# Designing a nanobody against a carbon storage regulator

The target is the carbon storage regulator from Thalassoglobus, possibly a single domain of it.

Target sequence: MEEAHISEPPFVFSMLILTRVVGQSMLIEDVHLRLEYADDRSIIFSLEKLSGGRETKVRIQRHQIVDVCYNVKLQLISVEGQSAKLGLEHPPSVSIQRFEDESPQN

Starting nanobody, numbered sequentially rather than by an antibody scheme: QVQLVESGGALVQPGGSLRLSCAASGFTSRNLIVRWYRQAPGKEREWVAGMIIIRNLTSYEDSVKGRFTISRDDARNTVYLQMNSLKPEDTAVYYCNVLASRRYWGQGTQVTVSS

Here is the predicted structure of the unmutated complex.
Amino acid sequence: MEEAHISEPPFVFSMLILTRVVGQSMLIEDVHLRLEYADDRSIIFSLEKLSGGRETKVRIQRHQIVDVCYNVKLQLISVEGQSAKLGLEHPPSVSIQRFEDESPQN
Amino acid sequence: QVQLVESGGALVQPGGSLRLSCAASGFTSRNLIVRWYRQAPGKEREWVAGMIIIRNLTSYEDSVKGRFTISRDDARNTVYLQMNSLKPEDTAVYYCNVLASRRYWGQGTQVTVSS
């Protein structure tokens, strides 16, 4: 299947701004992403798809844009302490949600 | 305290069925991903099936599709692996894995398929 002369219909993308603290995670469809590390220069996410269960790690430098899965582009906007502000550009059909652990304010 | 207790492993003849259980306690959230893995002697541990609890989304390794079914009992905080049409190549120690804020493993339960 060759990429053809057909114009791409997905010129429409959504942008999500999401803050994660180290240890927090999100789901992009069936892929679990957890923030493992953050400093003022870069962050590291671990990624694991539901099928196969193979974990990989991705480093994202400040202002770098990384295609993480399902045409979702992840960008580090800023870091304060262990809290990272993230930009996610994604097709509207792709589900992105927080994968919050409720346990413990206390 | 988080605890995972697997059970249901047994010796069974080819073509038989078993249901494995993974009883999970101490989790305060439904944001859980549950996976079953298996490891045969001398082989690498391999993924068998998985479920994202809040999405009720399941996925299966190709060799078990149509034979194995992952399901959940919300009231008992227990995930099951129903294994039908068992074959000798399904012989392995089966492990429950839960991903929440961190990853938890059970101790494993032995399934042996032999005539």

All structures are computed, and each outcome reflects how a prediction model scores the variant's interface, not a measurement.

## Step 1: Ile33Leu + Arg55Gln

In the binder, CDR1 Ile33 rests against target His32 and Phe99, while CDR2 Arg55 forms a salt bridge and a hydrogen bond with target Glu29. Changing both brings a large predicted loss. Leu33 trades target His32 for Leu50, and neutral Gln55 only grazes Glu29. Either the altered packing or the missing charge could be responsible.

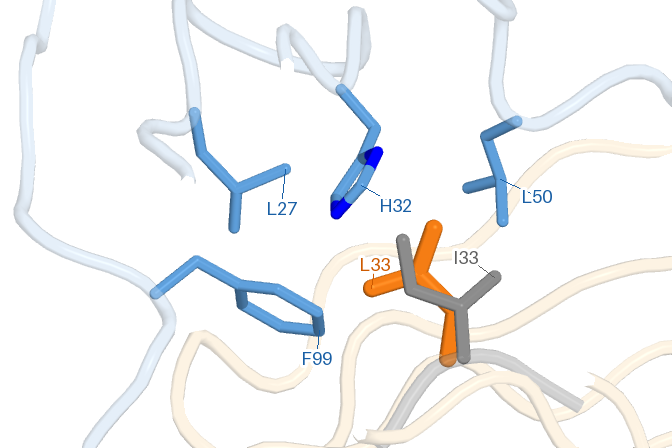
Ile33Leu near target His32, Leu50 and Phe99, with the old side chain gray, the new one orange and target residues blue. Here and below, any dashes link polar atoms that lie close in one sampled model; a bond that most other predictions lack is treated as absent in the text.

## Step 2: Leu99Ile + Ser101Tyr

In CDR3, Leu99 touches target His32, and Ser101 hydrogen-bonds to target Asp101. The variant is far inferior by the score. Ile99 still reaches His32, but Tyr101 loses the bond, perhaps because its ring fits poorly. Binder Arg35 also loses contacts, and binder Arg103 gains a salt bridge to target Glu55 while approaching the like-charged target Arg34.

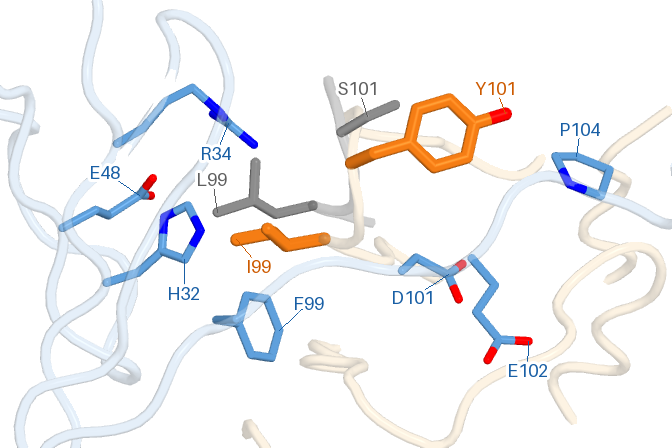
Leu99Ile + Ser101Tyr near target His32, Arg34 and Asp101.

## Step 3: Arg55Tyr

Binder Arg55, the partner of target Glu29, now changes alone. The result is a predicted loss. Tyr55 lies against target Leu27 and hydrogen-bonds to target Gln97, but these contacts apparently cannot replace the charge pair and the bond to Glu29's backbone.

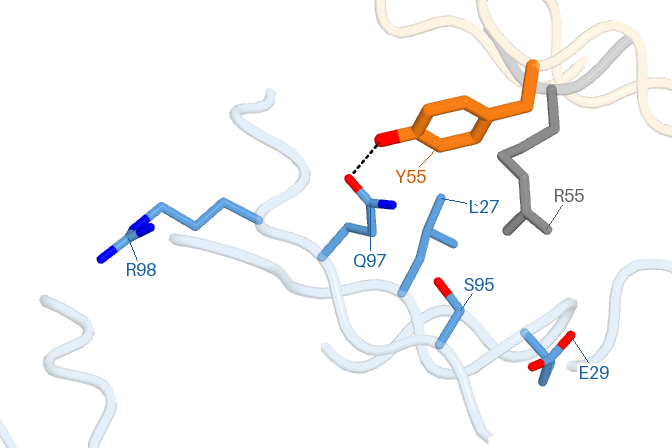
Arg55Tyr near target Leu27, Glu29 and Gln97.

## Step 4: Ile52Val

Ile52 in CDR2 sits against target Leu27, Asp30 and Leu50. Valine, one carbon smaller, is inferior by the score. It no longer reaches Leu27, and binder Ile33, Arg35 and Arg55 each lose a contact, although Arg55 finds target Ser95. The extra carbon probably helps seat the loop on this largely hydrophobic patch.

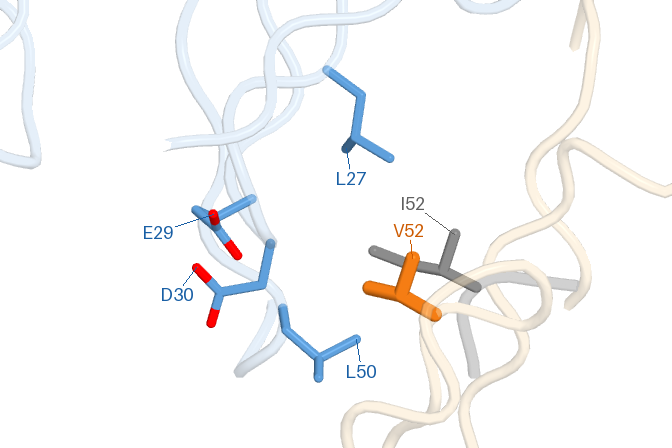
Ile52Val near target Leu27, Asp30 and Leu50.

## Step 5: Ala100Gly + Arg103Ser

In CDR3, Ala100 has no lasting contact with the target, whereas Arg103 forms a salt bridge with target Glu48. Together the changes give a predicted loss. Backbone hydrogen bonds appear from binder Gly100 and Ser101 to target His32 and Arg34, respectively, but Ser103 has no partner and binder Arg35 loses contacts. The missing bridge may matter, as may glycine's flexibility.

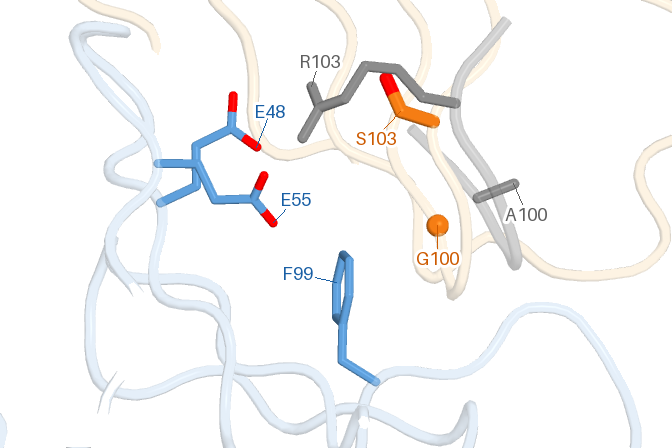
Ala100Gly + Arg103Ser near target Glu48, Glu55 and Phe99.

## Step 6: Ser29Leu + Arg103Pro

Ser29 in CDR1 hydrogen-bonds to the backbone of target Glu100, and binder Arg103 pairs with target Glu48. The predicted loss is large, and the model cannot place the binder reliably. Neither new side chain can make the old polar contact, and proline also restricts the backbone, so several causes are plausible.

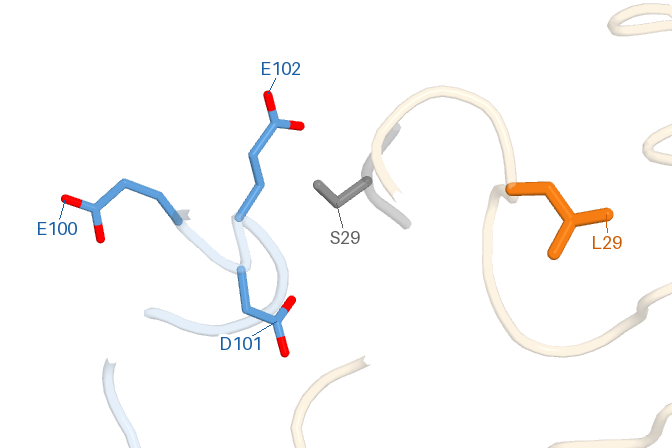
Ser29Leu near target Glu100, Asp101 and Glu102, with the variant laid onto the earlier design's pose.

## Step 7: Leu57Gln

Leu57 in CDR2 lies against target Asp30 and Leu50. By the score, glutamine is far inferior. It only brushes those residues, and binder Asn31, Ile33 and Arg35 lose contacts, though binder Arg55 gains a bond to target Gln97. A polar amide is probably a poor cover for the hydrophobic Leu50.

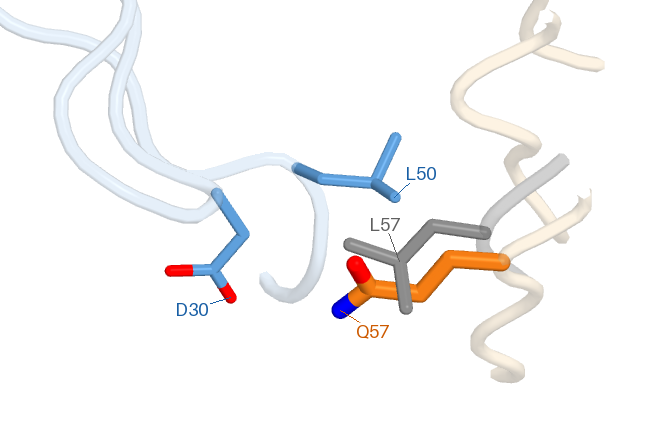
Leu57Gln near target Asp30 and Leu50.

## Step 8: Arg35Tyr

Binder Arg35, at the end of CDR1, forms a salt bridge with target Glu48 and hydrogen-bonds to the backbone of target Lys49 and Leu50. Tyrosine yields a predicted gain, and this variant becomes the current lead. Tyr35 hydrogen-bonds to Glu48 and fits against target Glu48, Leu50 and Gly53. It likely suits this mixed surface by offering both a hydroxyl and a nonpolar ring, while binder Arg103 still pairs with Glu48's charge.

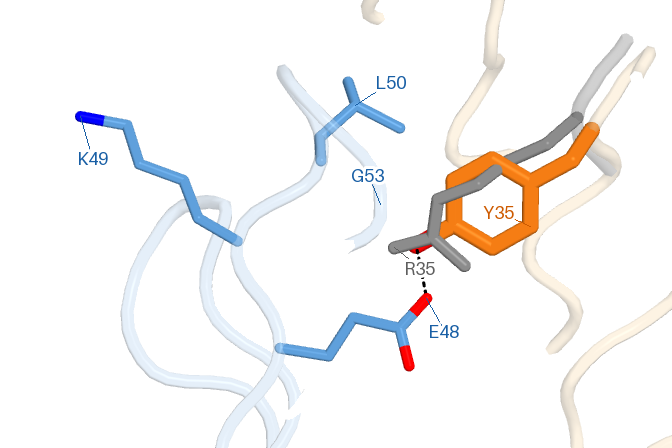
Arg35Tyr near target Glu48, Lys49, Leu50 and Gly53.

## Step 9: Gly50Ala + Ser101Arg

In the current lead, CDR2 Gly50 just brushes target Leu50, and binder Ser101 hydrogen-bonds to target Asp101 and, through its backbone, target Arg34. A large predicted loss follows. Ala50 presses against Leu50, and Arg101 keeps only the backbone bond. Binder Asn31, Tyr35 and Ile54 also lose contacts, suggesting that added bulk at one or both sites shifts the fit.

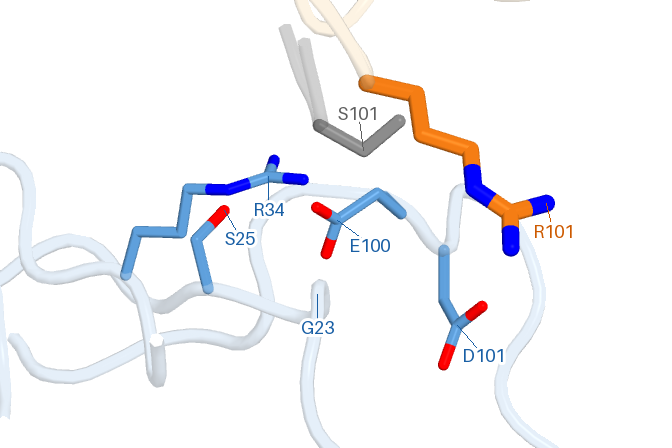
Ser101Arg near target Arg34, Glu100 and Asp101.

## Step 10: Gly50Ala

Binder Gly50, at the edge of target Leu50, now changes alone. This variant is also far inferior by the score, so step 9 cannot simply be blamed on Arg101. Ala50 gains contact with Leu50, which does not explain the loss. The methyl group may crowd a space that the leucine needs.

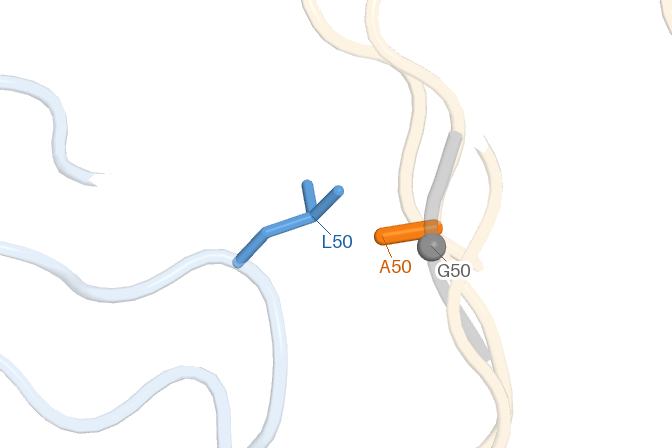
Gly50Ala beside target Leu50.

## Step 11: Thr28Leu + Arg103Met

Thr28 in CDR1 hydrogen-bonds to the backbone of target Glu102, and binder Arg103 bridges to target Glu48. The pair produces a large predicted loss, with no dependable binding arrangement. Both changes put nonpolar side chains where polar contacts stood, and their effects cannot be separated.

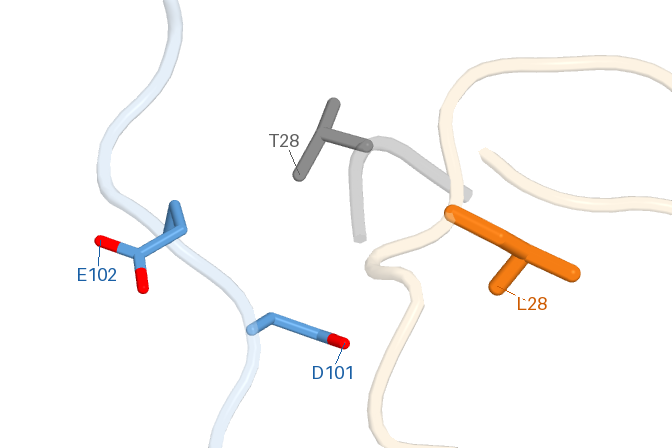
Thr28Leu near target Asp101 and Glu102, with the variant laid onto the earlier design's pose.

## Step 12: Leu99Ala

Binder Leu99 leans on target His32. Shortening it to alanine is inferior by the score. Ala99 makes no persistent contact with the target, which suggests that a longer nonpolar side chain is needed to reach the histidine ring.

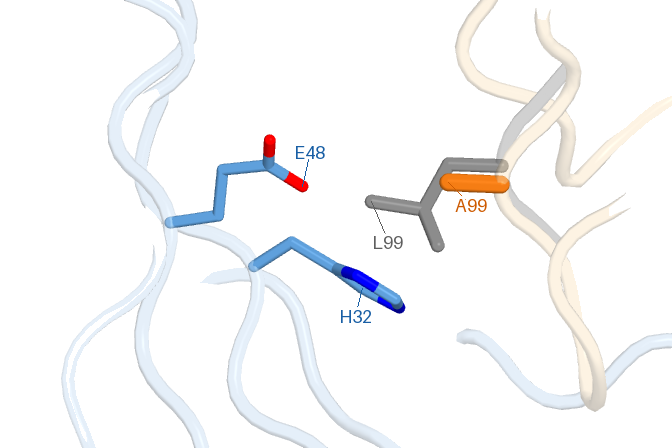
Leu99Ala near target His32 and Glu48.

## Step 13: Tyr35Trp + Leu99Val

Binder Tyr35 touches target Glu48, Leu50 and Gly53 and hydrogen-bonds to Glu48, while binder Leu99 meets target His32. The outcome is a large predicted loss. Both replacements keep those neighbors, but Trp35 lacks the hydrogen bond. Tyrosine's hydroxyl may be important, although the larger ring or the shorter, branched Val99 could also be at fault.

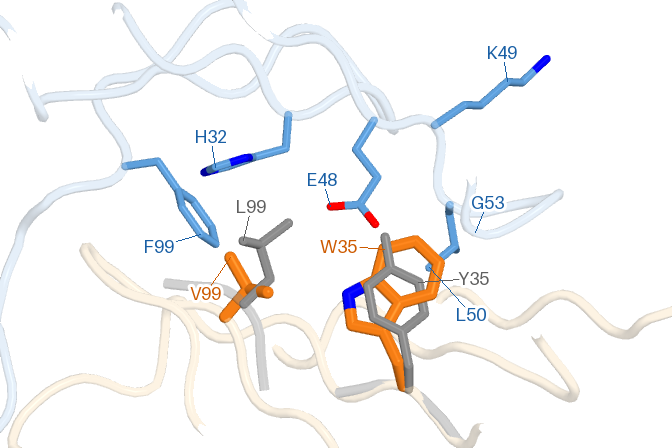
Tyr35Trp + Leu99Val near target His32, Glu48, Leu50 and Gly53.

## Step 14: Asn31Tyr + Arg103Gln

Asn31 in CDR1 touches target Phe99 and hydrogen-bonds to the backbone of target Glu100, and binder Arg103 pairs with target Glu48. The variant is far inferior by the score, and its placement is uncertain. Tyrosine may not fit asparagine's site, and glutamine has no charge to offer Glu48. Every Arg103 replacement so far accompanies a predicted loss, but always alongside another change.

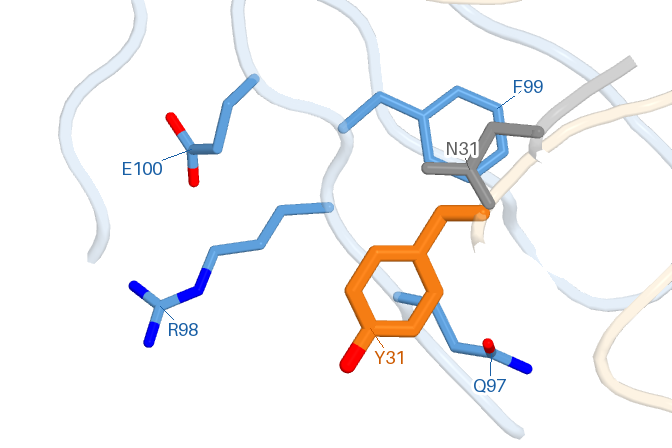
Asn31Tyr near target Arg98, Phe99 and Glu100.

## Step 15: Ser29Ile + Ser101Thr

In the current lead, binder Ser29 only skims target Glu100, Asp101 and Glu102, while binder Ser101 hydrogen-bonds to target Arg34 and Asp101. The changes cause a large predicted loss. Ile29 has no stable contact, Thr101 touches Asp101 but loses both bonds, and binder Asn31 leaves target Phe99. Branched side chains may sit poorly against this acidic loop.

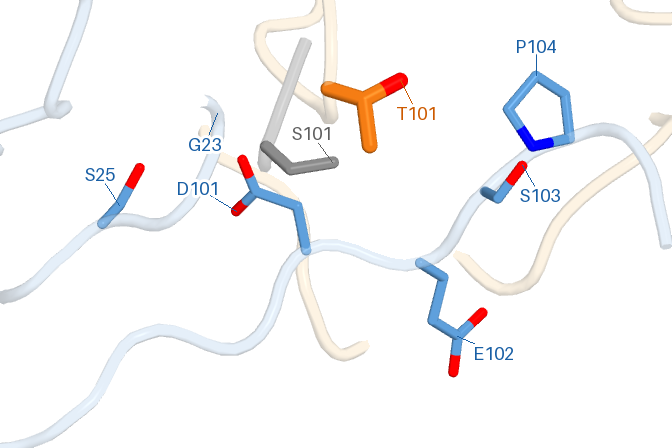
Ser101Thr near target Asp101, Glu102 and Ser103.

## Step 16: Leu32Ile + Arg102Tyr

Leu32 in CDR1 lightly touches target Phe99 and Asp101, and Arg102 in CDR3 has no consistent partner. The variant is superior by the score and becomes the current lead, retaining Tyr35. Ile32 remains peripheral, while Tyr102 lies against target Pro104 and Gln105. Binder Val2 now engages target Pro104 and Asn106, and binder Thr28 hydrogen-bonds to target Ser103. Aromatic rings often stack well on proline, so Tyr102 may help secure the target's tail, though neither change is tested alone.

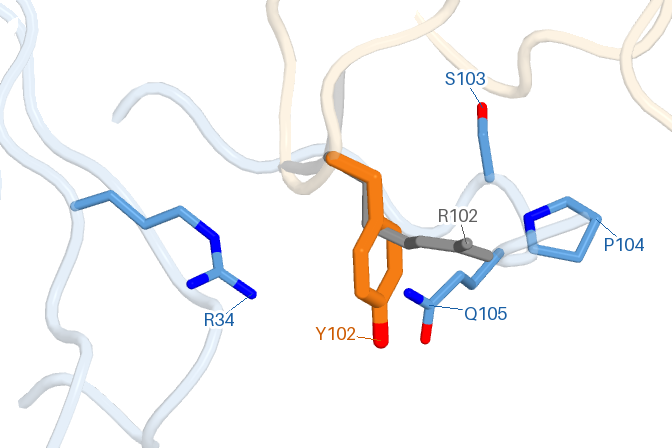
Arg102Tyr near target Ser103, Pro104 and Gln105.

## Step 17: Ser29Leu + Ile52Val

Binder Ser29 now hydrogen-bonds to target Glu100 and Asp101, and binder Ile52 contacts target Leu27, Asp30, Leu50 and Phe99. Against the current lead, the predicted loss is large. Leu29 loses both bonds, Val52 no longer reaches Phe99, and binder Val2 and Thr28 lose contacts with the tail. Both changes may contribute, since Ile52Val alone gives a predicted loss in step 4.

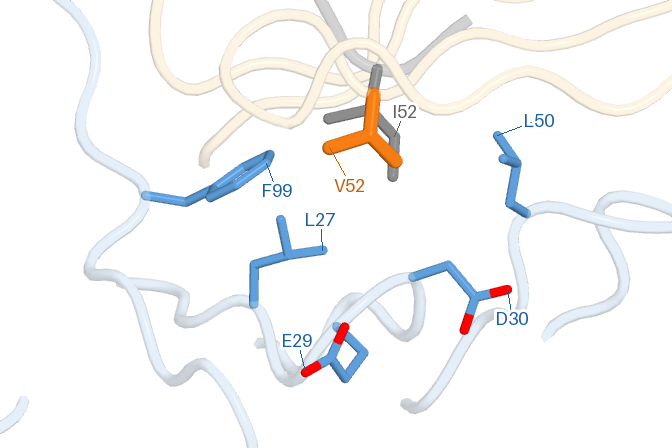
Ile52Val near target Leu27, Asp30, Leu50 and Phe99.

## The final design

The best design comes from step 16 and carries Leu32Ile + Arg35Tyr + Arg102Tyr. It is superior to the start by the score, and its interface is predicted with confidence.

Final sequence: QVQLVESGGALVQPGGSLRLSCAASGFTSRNIIVYWYRQAPGKEREWVAGMIIIRNLTSYEDSVKGRFTISRDDARNTVYLQMNSLKPEDTAVYYCNVLASYRYWGQGTQVTVSS

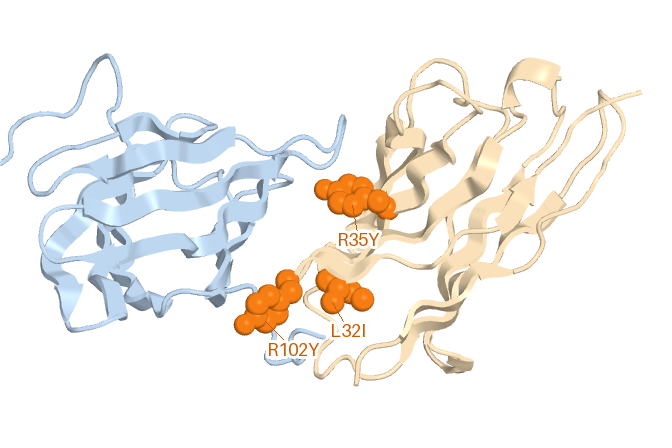
The final complex, with the target pale blue, the binder pale orange and side chains that differ from the start as orange spheres.

## What this target wants from a binder

The predictions favor close nonpolar packing around target Leu27, His32, Leu50 and Phe99, supplied by binder Ile33, Ile52, Ile54, Leu57 and Leu99. Single changes argue against shortening binder positions 52 and 99, making 57 polar or enlarging Gly50.

At the target's acidic residues, they favor binder Arg55 for Glu29, and binder Tyr35 beside Arg103 for Glu48. Tyrosine outperforms arginine at position 35, so a hydrogen bond with good packing can be worth more than a second salt bridge. The case for Arg103 rests on paired changes.

Along the target's tail, from Glu100 to Asn106, the predictions favor small hydrogen-bonding side chains at binder positions 28, 29, 31 and 101, with Tyr102, introduced alongside Ile32, against target Pro104. These preferences also come from paired changes, but they suggest avoiding bulkier replacements at the four polar sites and preserving their hydrogen bonds.